Side-chain replacements in a nanobody modelled against an ArsR/SmtB family transcription factor

Target, an ArsR/SmtB family transcription factor from Bacillales: MAAELRRSLIEEDIVGMAQMFKALSDPNRMKIAYLLQQKEELCVCDVALILDSSVATASHHLRLLKQMDITKSRKEGKNVFYSLKDHHIHTLITMTLEHQKEKNCHE

Starting binder, a nanobody (VHH): QVKLEESGGGLVQAGGSLRLSCAASGSIDSNFLIGWFRQAPGKEREFVADIELANGDTYYADSVKGRFTIYRDNYKNTVYLQMNSLKPEDTAVYYCNAFEIYSMDEYWGQGTQVTVSS

This is the structural model for those sequences.
């Protein structure tokens, strides 16, 4: 029924999900998420090196990902390390990659 | 310690302009980004623009590109946000933010209201 379907739509969740995908639509931010899936944790300097960018640019990407709950950070002494927020994000990245590989036929 | 003091907010008609100022003092060095976030009622605080103190590089949210310009005055240690072609959806409290790029330490101003009437 239309009323039942409309009730199952929680508009705040829809907006939040859309904002999360918008954050990941940038190739550099997607690359960071993928690398964090592979490496478990990276510092901002590692991200900057891998992206061939300034530390400020890498910090910008990581800050946005953290604001969207895609990544989290922890301090250990003077070092700050970034990782994926949880296993749901890990699964999202994995499934997106698997879908992309099936499209290409060669891999 | 970092202290941030915003000014320049106010009421303006759609299509108009405002310039926000953020005076920064305390333990600020070249490893900082200084810039602006905004929060409309009932919404999450969102990034607007910032500037890297080391080299002057600027970053903008897509929603403000081409309309807003961020720049600094080295003599006063002040960062400005020039807001042109203002729209009602730009109505928000604008917060100055200072962010240390290695430690992720953040500092916030008290906010200044910008209201854009149609």
């Amino acid at each position: 029924m239309a009323a039942e379907l409309r009730r199952s739509l929680i508009e705040e969740d829809i907006v939040g999900m859309a904002q999360m995908f918008k954050a990941l639509s940038d190739p550099n931010r997607m690359k960071i998420a993928y690398l964090l899936q592979q490496k478990e944790e990276l510092c901002v300097c590692d991200v900057a090196l891998i992206l061939d960018s300034s530390v400020a640019t890498a910090s910008h990407h990581l800050r946005l990902l953290k604001q969207m709950d895609i990544t989290k950070s922890r301090k250990e002494g003077k070092n700050v390390f970034y990782s994926l927020k949880d296993h749901h994000i890990h699964t999202l990245i994995t499934m997106t990659l698997e879908h992309q590989k099936e499209k290409n036929c060669h891999e | 310690q970092v202290k941030l003091e915003e000014s320049g907010g106010g009421l303006v008609q759609a299509g108009g302009s405002l310039r926000l100022s953020c005076a920064a003092s305390g333990s600020i060095d070249s490893n900082f980004l200084i810039g602006w976030f905004r929060q409309a009622p009932g919404k999450e605080r969102e990034f607007v623009a910032d500037i890297e103190l080391a080299n002057g590089d600027t970053y903008y949210a897509d929603s403000v590109k081409g309309r807003f310009t961020i720049y600094r005055d080295n003599y006063k240690n002040t960062v400005y946000l020039q807001m042109n072609s203002l729209k009602p959806e730009d109505t928000a409290v604008y917060y100055c933010n200072a962010f240390e790029i290695y430690s992720m330490d953040e500092y916030w101003g008290q906010g200044t209201q910008v209201t854009v009437s149609s």

The site centred on a helical stretch of the target that presented Val55, Ala56, Thr57, Ser59, His60 and Arg63, with Lys75, Val80 and Tyr82 on neighbouring strands. It thus mixed small nonpolar groups, hydrogen-bonding groups and positive charges. Residues are numbered sequentially along each chain, without an antibody numbering scheme. All structures and outcomes here were predictions, with no measured affinities behind them. Each step altered the current lead, meaning the best binder so far.

The first step combined p.Asp105Pro and p.Glu106Val in CDR3. Asp105 had formed a salt bridge with target Lys75, and Glu106 another with target Arg63. The pair was predicted to be strongly deleterious and was dropped. No reliable binding mode emerged, perhaps because two complementary charges had gone, although proline may also have distorted the loop.

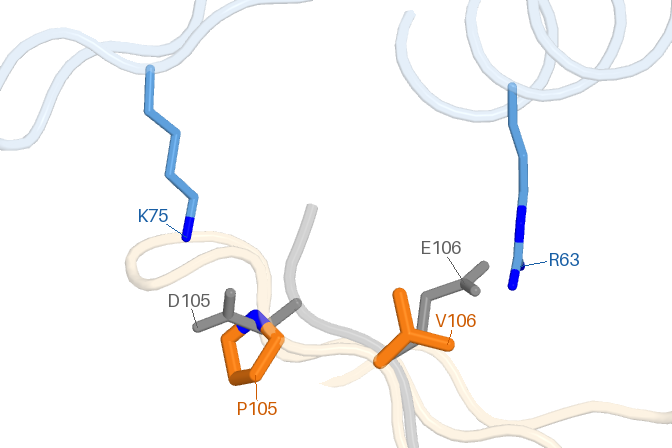
Replacements p.Asp105Pro and p.Glu106Val are overlaid on the earlier pose, with old side chains gray, new ones orange, and target Arg63 and Lys75 blue. Only one of the repeated predictions is pictured each time, with dashes for its possible hydrogen bonds; some don't hold up in repeat predictions, and the text doesn't count them.

Next came p.Tyr59Asp in CDR2 with p.Phe99Gln in CDR3. The tyrosine had hydrogen-bonded to target Thr57 and rested against it and His60, while the phenylalanine lay against target Arg63. Far inferior by the score, the variant was set aside. It could not be placed with confidence, plausibly for lack of two aromatic surfaces, whose separate roles were unresolved.

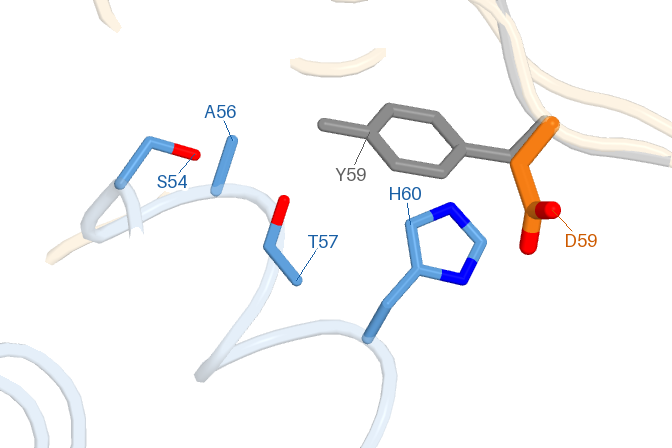
Replacement p.Tyr59Asp is overlaid on the earlier pose near target Thr57 and His60.

The same tyrosine, the partner of target Thr57 and His60, was then changed alone by p.Tyr59His. This was predicted to be neutral, and the starting design remained the current lead. The binder adopted a different pose, in which its His59 touched and hydrogen-bonded to target Arg63. A similar result therefore did not mean that histidine had taken over the tyrosine's role.

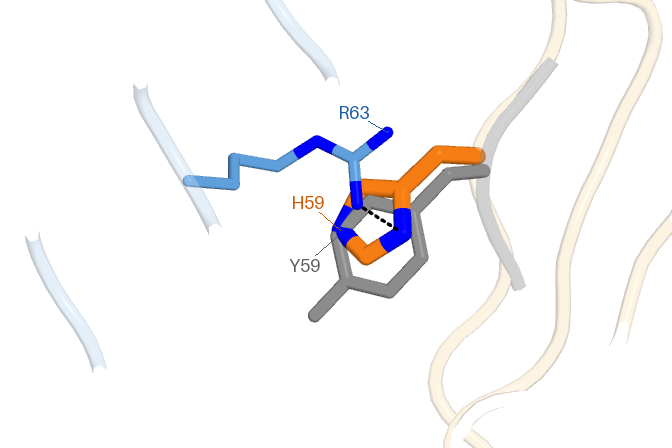
Replacement p.Tyr59His is shown with target Arg63, the old binder overlaid on the new pose.

The fourth step paired p.Met104His with p.Glu106Gln in CDR3. The methionine had lain against target Lys66 and Tyr82, and the glutamate had formed its salt bridge with target Arg63. The combination was predicted to be strongly beneficial and became the current lead. Binder His104 nestled among target Val44, Ser59, Leu62 and Tyr82, hydrogen-bonding to Ser59 and Tyr82, while binder Gln106 only grazed target Arg63. Elsewhere, binder Arg45 and Ser103 gained backbone hydrogen bonds with target Gln67 and Lys75, respectively, and binder Phe47 met target Leu64. A flat ring with two polar nitrogens probably suited a recess lined with both hydrocarbon and hydroxyl groups, though this step alone could not apportion the credit.

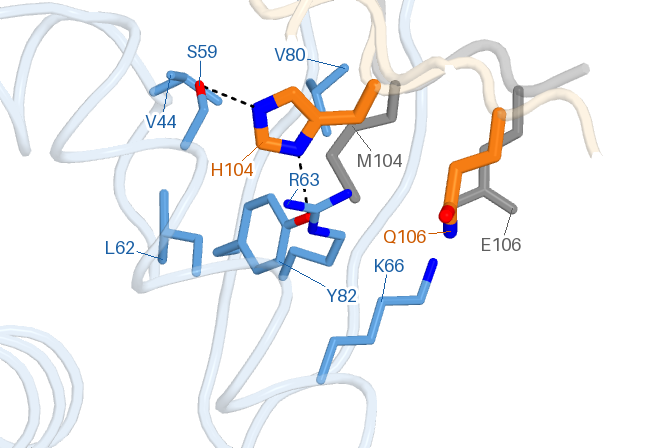
Replacements p.Met104His and p.Glu106Gln are shown with target Val44, Ser59, Leu62, Arg63 and Tyr82.

Replacement p.His104Met then removed that ring from among target Val44, Ser59, Leu62 and Tyr82, leaving binder Gln106 in place. The result was far inferior by the score, so histidine stayed. Methionine contacted target Lys66, Val80 and Tyr82 without either hydrogen bond. This comparison isolated the histidine as important to the current lead, probably through its combination of shape and polarity.

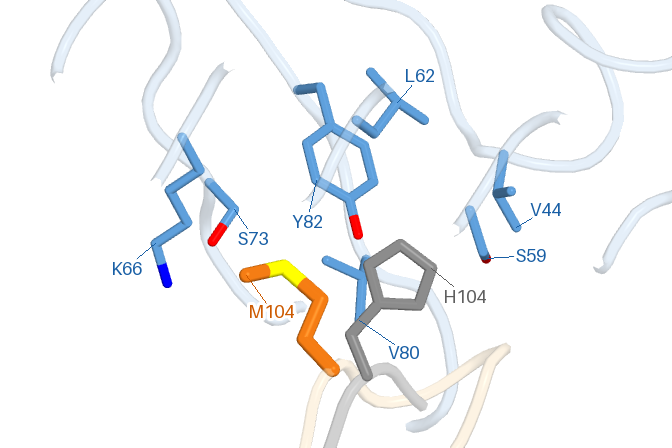
Replacement p.His104Met is shown with target Ser59, Lys66, Val80 and Tyr82.

In CDR1, p.Leu33Arg replaced a leucine that touched target His60. It was predicted to be strongly deleterious and was not kept. The model gave no dependable complex. A long cationic side chain may have been hard to accommodate near target His60 and Arg63.

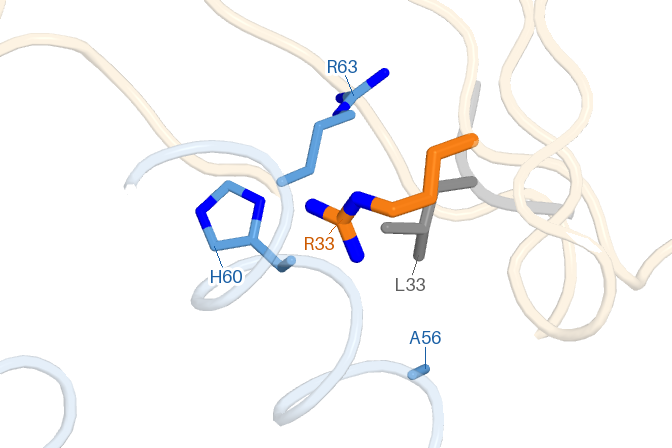
Replacement p.Leu33Arg is shown with target Ala56, His60 and Arg63.

The seventh step, p.Tyr102Phe, removed the hydroxyl from a CDR3 ring that leaned on target Val55. By the score the two designs were comparable, and tyrosine was retained. Phenylalanine made the same contact, suggesting that the hydroxyl added little against this nonpolar partner.

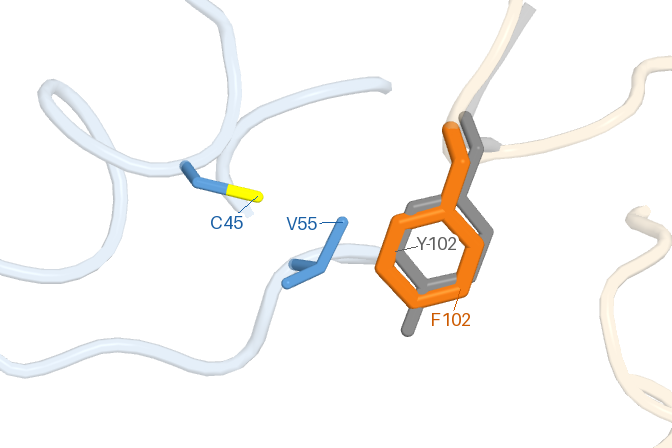
Replacement p.Tyr102Phe is shown with target Cys45 and Val55.

Replacement p.Phe99Tyr added a hydroxyl to another CDR3 ring, which in the current lead lay against target Ser59 and Arg63. The prediction was strongly deleterious, and phenylalanine stayed. No trustworthy pose was available to explain why, but the hydroxyl may have lacked room or a hydrogen-bonding partner.

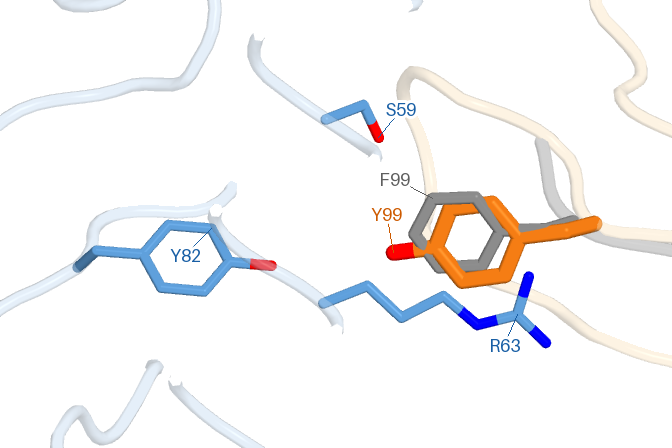
Replacement p.Phe99Tyr is shown with target Ser59, Arg63 and Tyr82.

With p.His104Asp, a carboxylate replaced the CDR3 ring that bridged target Ser59 and Tyr82. This variant was far inferior by the score and was discarded. Aspartate formed a salt bridge with target Lys66, hydrogen-bonded to target Ser73 and Tyr82, and touched target Val80 and Tyr82. These interactions apparently could not make up for leaving target Val44, Ser59 and Leu62, which methionine had also failed to engage.

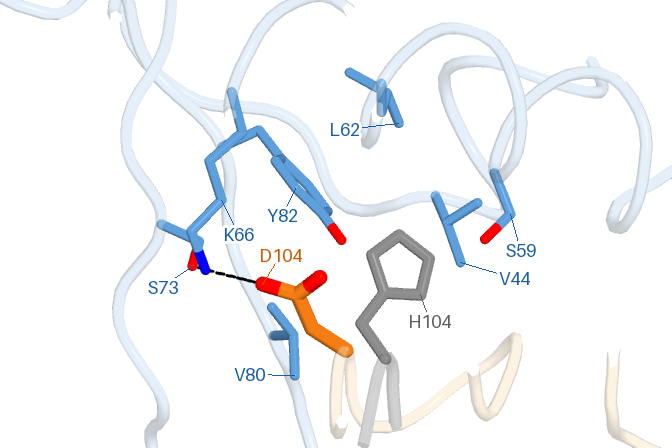
Replacement p.His104Asp is shown with target Ser59, Lys66, Ser73 and Tyr82.

The tenth step, p.Leu33Gln, put a neutral amide in place of the CDR1 leucine beside target His60. It was predicted to be deleterious, leaving the current lead unchanged. Glutamine hydrogen-bonded to the backbone of target Ala56 but gave up the His60 contact. The new bond probably did not repay the lost packing and the cost of taking an amide out of water.

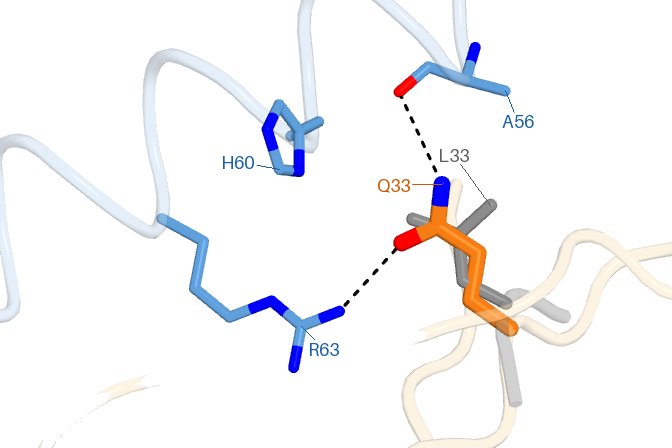
Replacement p.Leu33Gln is shown with target Ala56, His60 and Arg63.

Two CDR3 replacements followed, p.Asn97Ile and p.Asp105Gly. The asparagine had hydrogen-bonded to target Arg63, and the aspartate had paired with target Lys75. Together they were far inferior by the score, and neither was kept. The binder's placement became uncertain, consistent with removing the partners of two basic residues, though either change could have dominated.

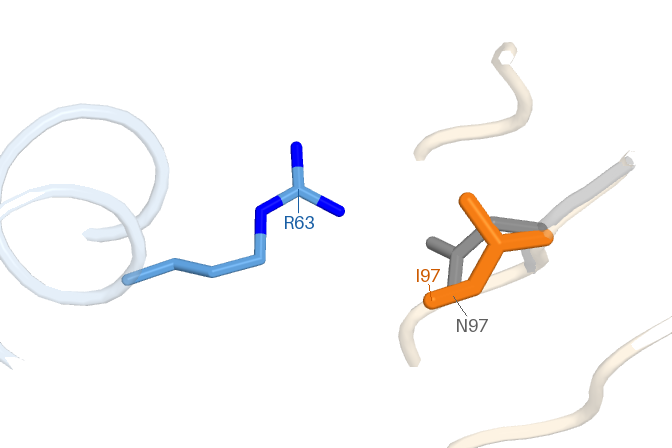
Replacement p.Asn97Ile is overlaid on the earlier pose beside target Arg63.

In CDR2, p.Tyr59Trp replaced the ring that hydrogen-bonded to target Thr57 and touched His60. The variant was superior by the score and became the current lead, carrying binder His104 and Gln106 with it. Tryptophan lost the hydrogen bond but rested against both target residues, and binder Asp50 gained a hydrogen bond to target His60. The broader aromatic face seemed to suit this part of the helix better.

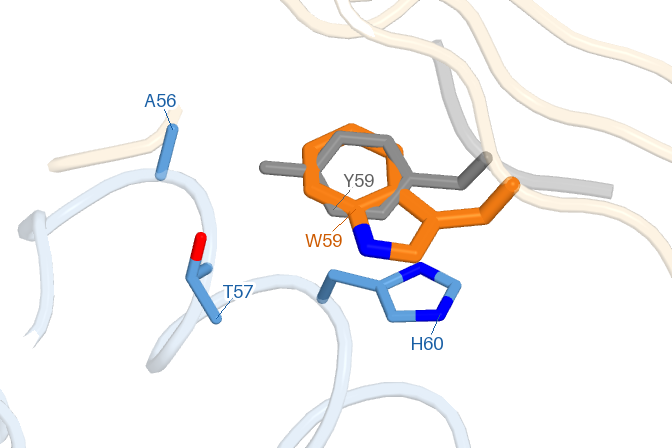
Replacement p.Tyr59Trp is shown with target Ala56, Thr57 and His60.

On this background, p.Asn97Gly and p.Asp105Gly removed the CDR3 side chains that engaged target Arg63 and Lys75. Predicted to be strongly deleterious, the pair was dropped. No well-defined complex resulted. Besides deleting polar interactions, two glycines may have made the loop too flexible.

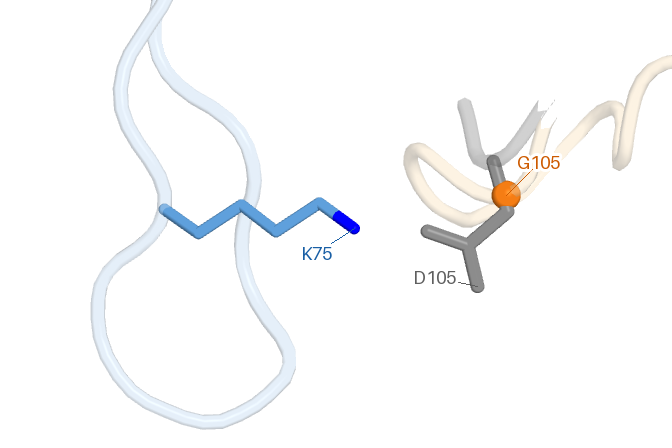
Replacement p.Asp105Gly is overlaid on the earlier pose beside target Lys75.

The fourteenth step combined p.Phe99Val and p.Asp105Val in CDR3, replacing the ring against target Ser59 and Arg63 and the acid paired with target Lys75. The variant was far inferior by the score and went no further. Its pose was unreliable. Valine offers neither an aromatic face nor a charge, and either deficit could have been responsible.

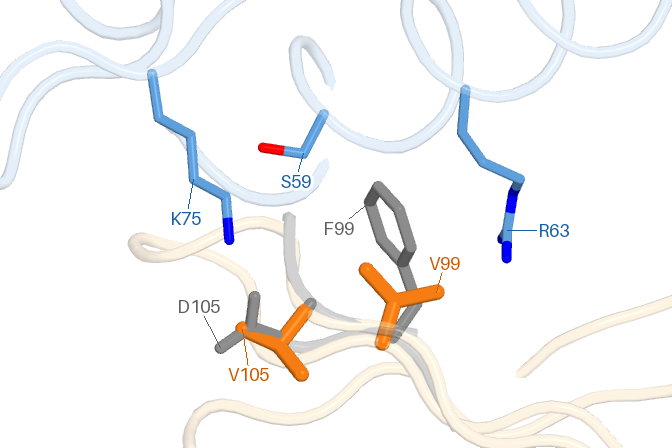
Replacements p.Phe99Val and p.Asp105Val are overlaid on the earlier pose with target Ser59, Arg63 and Lys75.

Adjacent CDR3 residues were changed by p.Tyr102Asp and p.Ser103Leu. The tyrosine had leaned on target Val55, and the serine had made a backbone hydrogen bond with target Lys75. This step was predicted to be deleterious, so the current lead stood. Aspartate only brushed target Val55, Lys78 and Val80, whereas leucine kept the backbone bond and reached target Lys78. Binder Lys43 and Glu44 gained contacts with target Val15 and Gln19, but binder Ile101 lost its packing against target Ser59. Loss of the ring over target Val55 was a plausible cause, though it was not isolated.

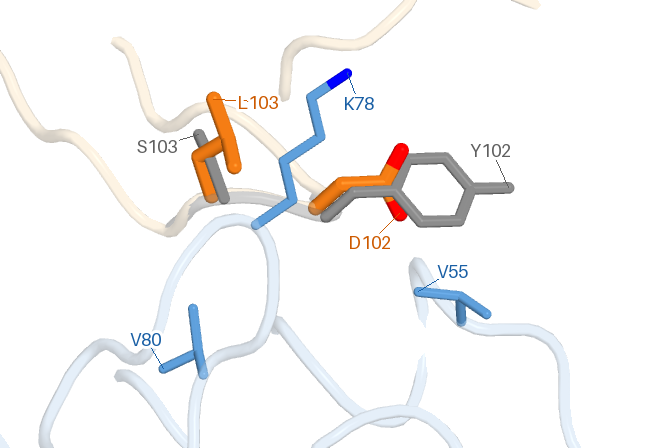
Replacements p.Tyr102Asp and p.Ser103Leu are shown with target Val55, Lys78 and Val80.

Next, p.Leu33Phe and p.Ser103Asp altered the CDR1 neighbour of target His60 and the CDR3 backbone partner of target Lys75. The combination was predicted to be neutral and was not adopted. Phenylalanine touched target Ala56 and His60, and aspartate preserved the backbone bond. Binder Lys43, Asp50 and Trp59 gained packing against target Val15, His60 and His61, respectively, while binder Glu52 and Ile101 lost theirs against target Ala56 and Ser59. The gains and losses may have cancelled.

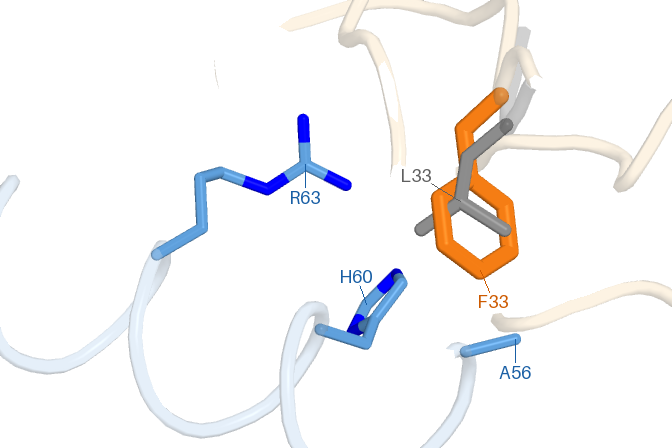
Replacement p.Leu33Phe is shown with target Ala56, His60 and Arg63.

The seventeenth step joined p.Ile101Arg and p.Ser103Pro in CDR3. The isoleucine had fitted against target Val55, Ala56 and Ser59, with a backbone hydrogen bond to Ser59, and the binder's serine had its backbone bond with target Lys75. Far inferior by the score, the variant was rejected. No convincing arrangement was found. Arginine may have brought charge onto a largely nonpolar patch, and proline may have disturbed the loop's backbone.

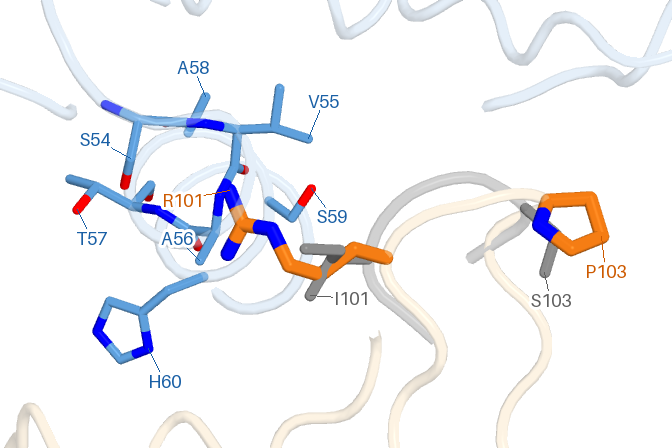
Replacements p.Ile101Arg and p.Ser103Pro are overlaid on the earlier pose with target Val55, Ala56 and Ser59.

The best design overall came from the twelfth step. It carried p.Tyr59Trp, p.Met104His and p.Glu106Gln, was far superior to the start by the score, and had a confidently predicted interface.

Final binder: QVKLEESGGGLVQAGGSLRLSCAASGSIDSNFLIGWFRQAPGKEREFVADIELANGDTWYADSVKGRFTIYRDNYKNTVYLQMNSLKPEDTAVYYCNAFEIYSHDQYWGQGTQVTVSS

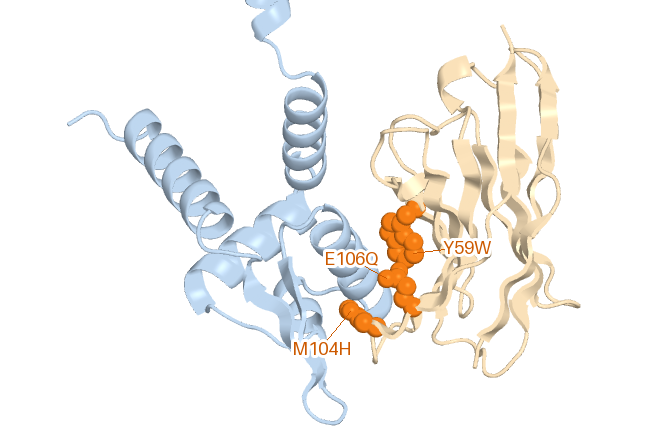
The whole final complex is shown with the target pale blue, the binder pale orange, and side chains that differ from the start as orange spheres.

For this target, the predictions most clearly favored histidine at binder position 104, linking target Ser59 and Tyr82, over methionine or aspartate. They favored tryptophan at binder position 59, against target Thr57 and His60, and phenylalanine at 99, against target Ser59 and Arg63, where even tyrosine was best avoided. Binder position 33 preferred a nonpolar side chain beside target His60 to arginine or glutamine, and position 102 accepted either tyrosine or phenylalanine over target Val55.

Less directly, since the evidence came from paired replacements, the predictions favored keeping binder Ile101 on the helix and binder Asn97 and Asp105 as partners for target Arg63 and Lys75. Binder position 103 held its backbone bond with several side chains, and the salt bridge from position 106 was dispensable alongside His104. Every pair that put glycine or proline into CDR3 was disfavored, as were new polar bonds gained at the expense of the packing at binder positions 33 and 104.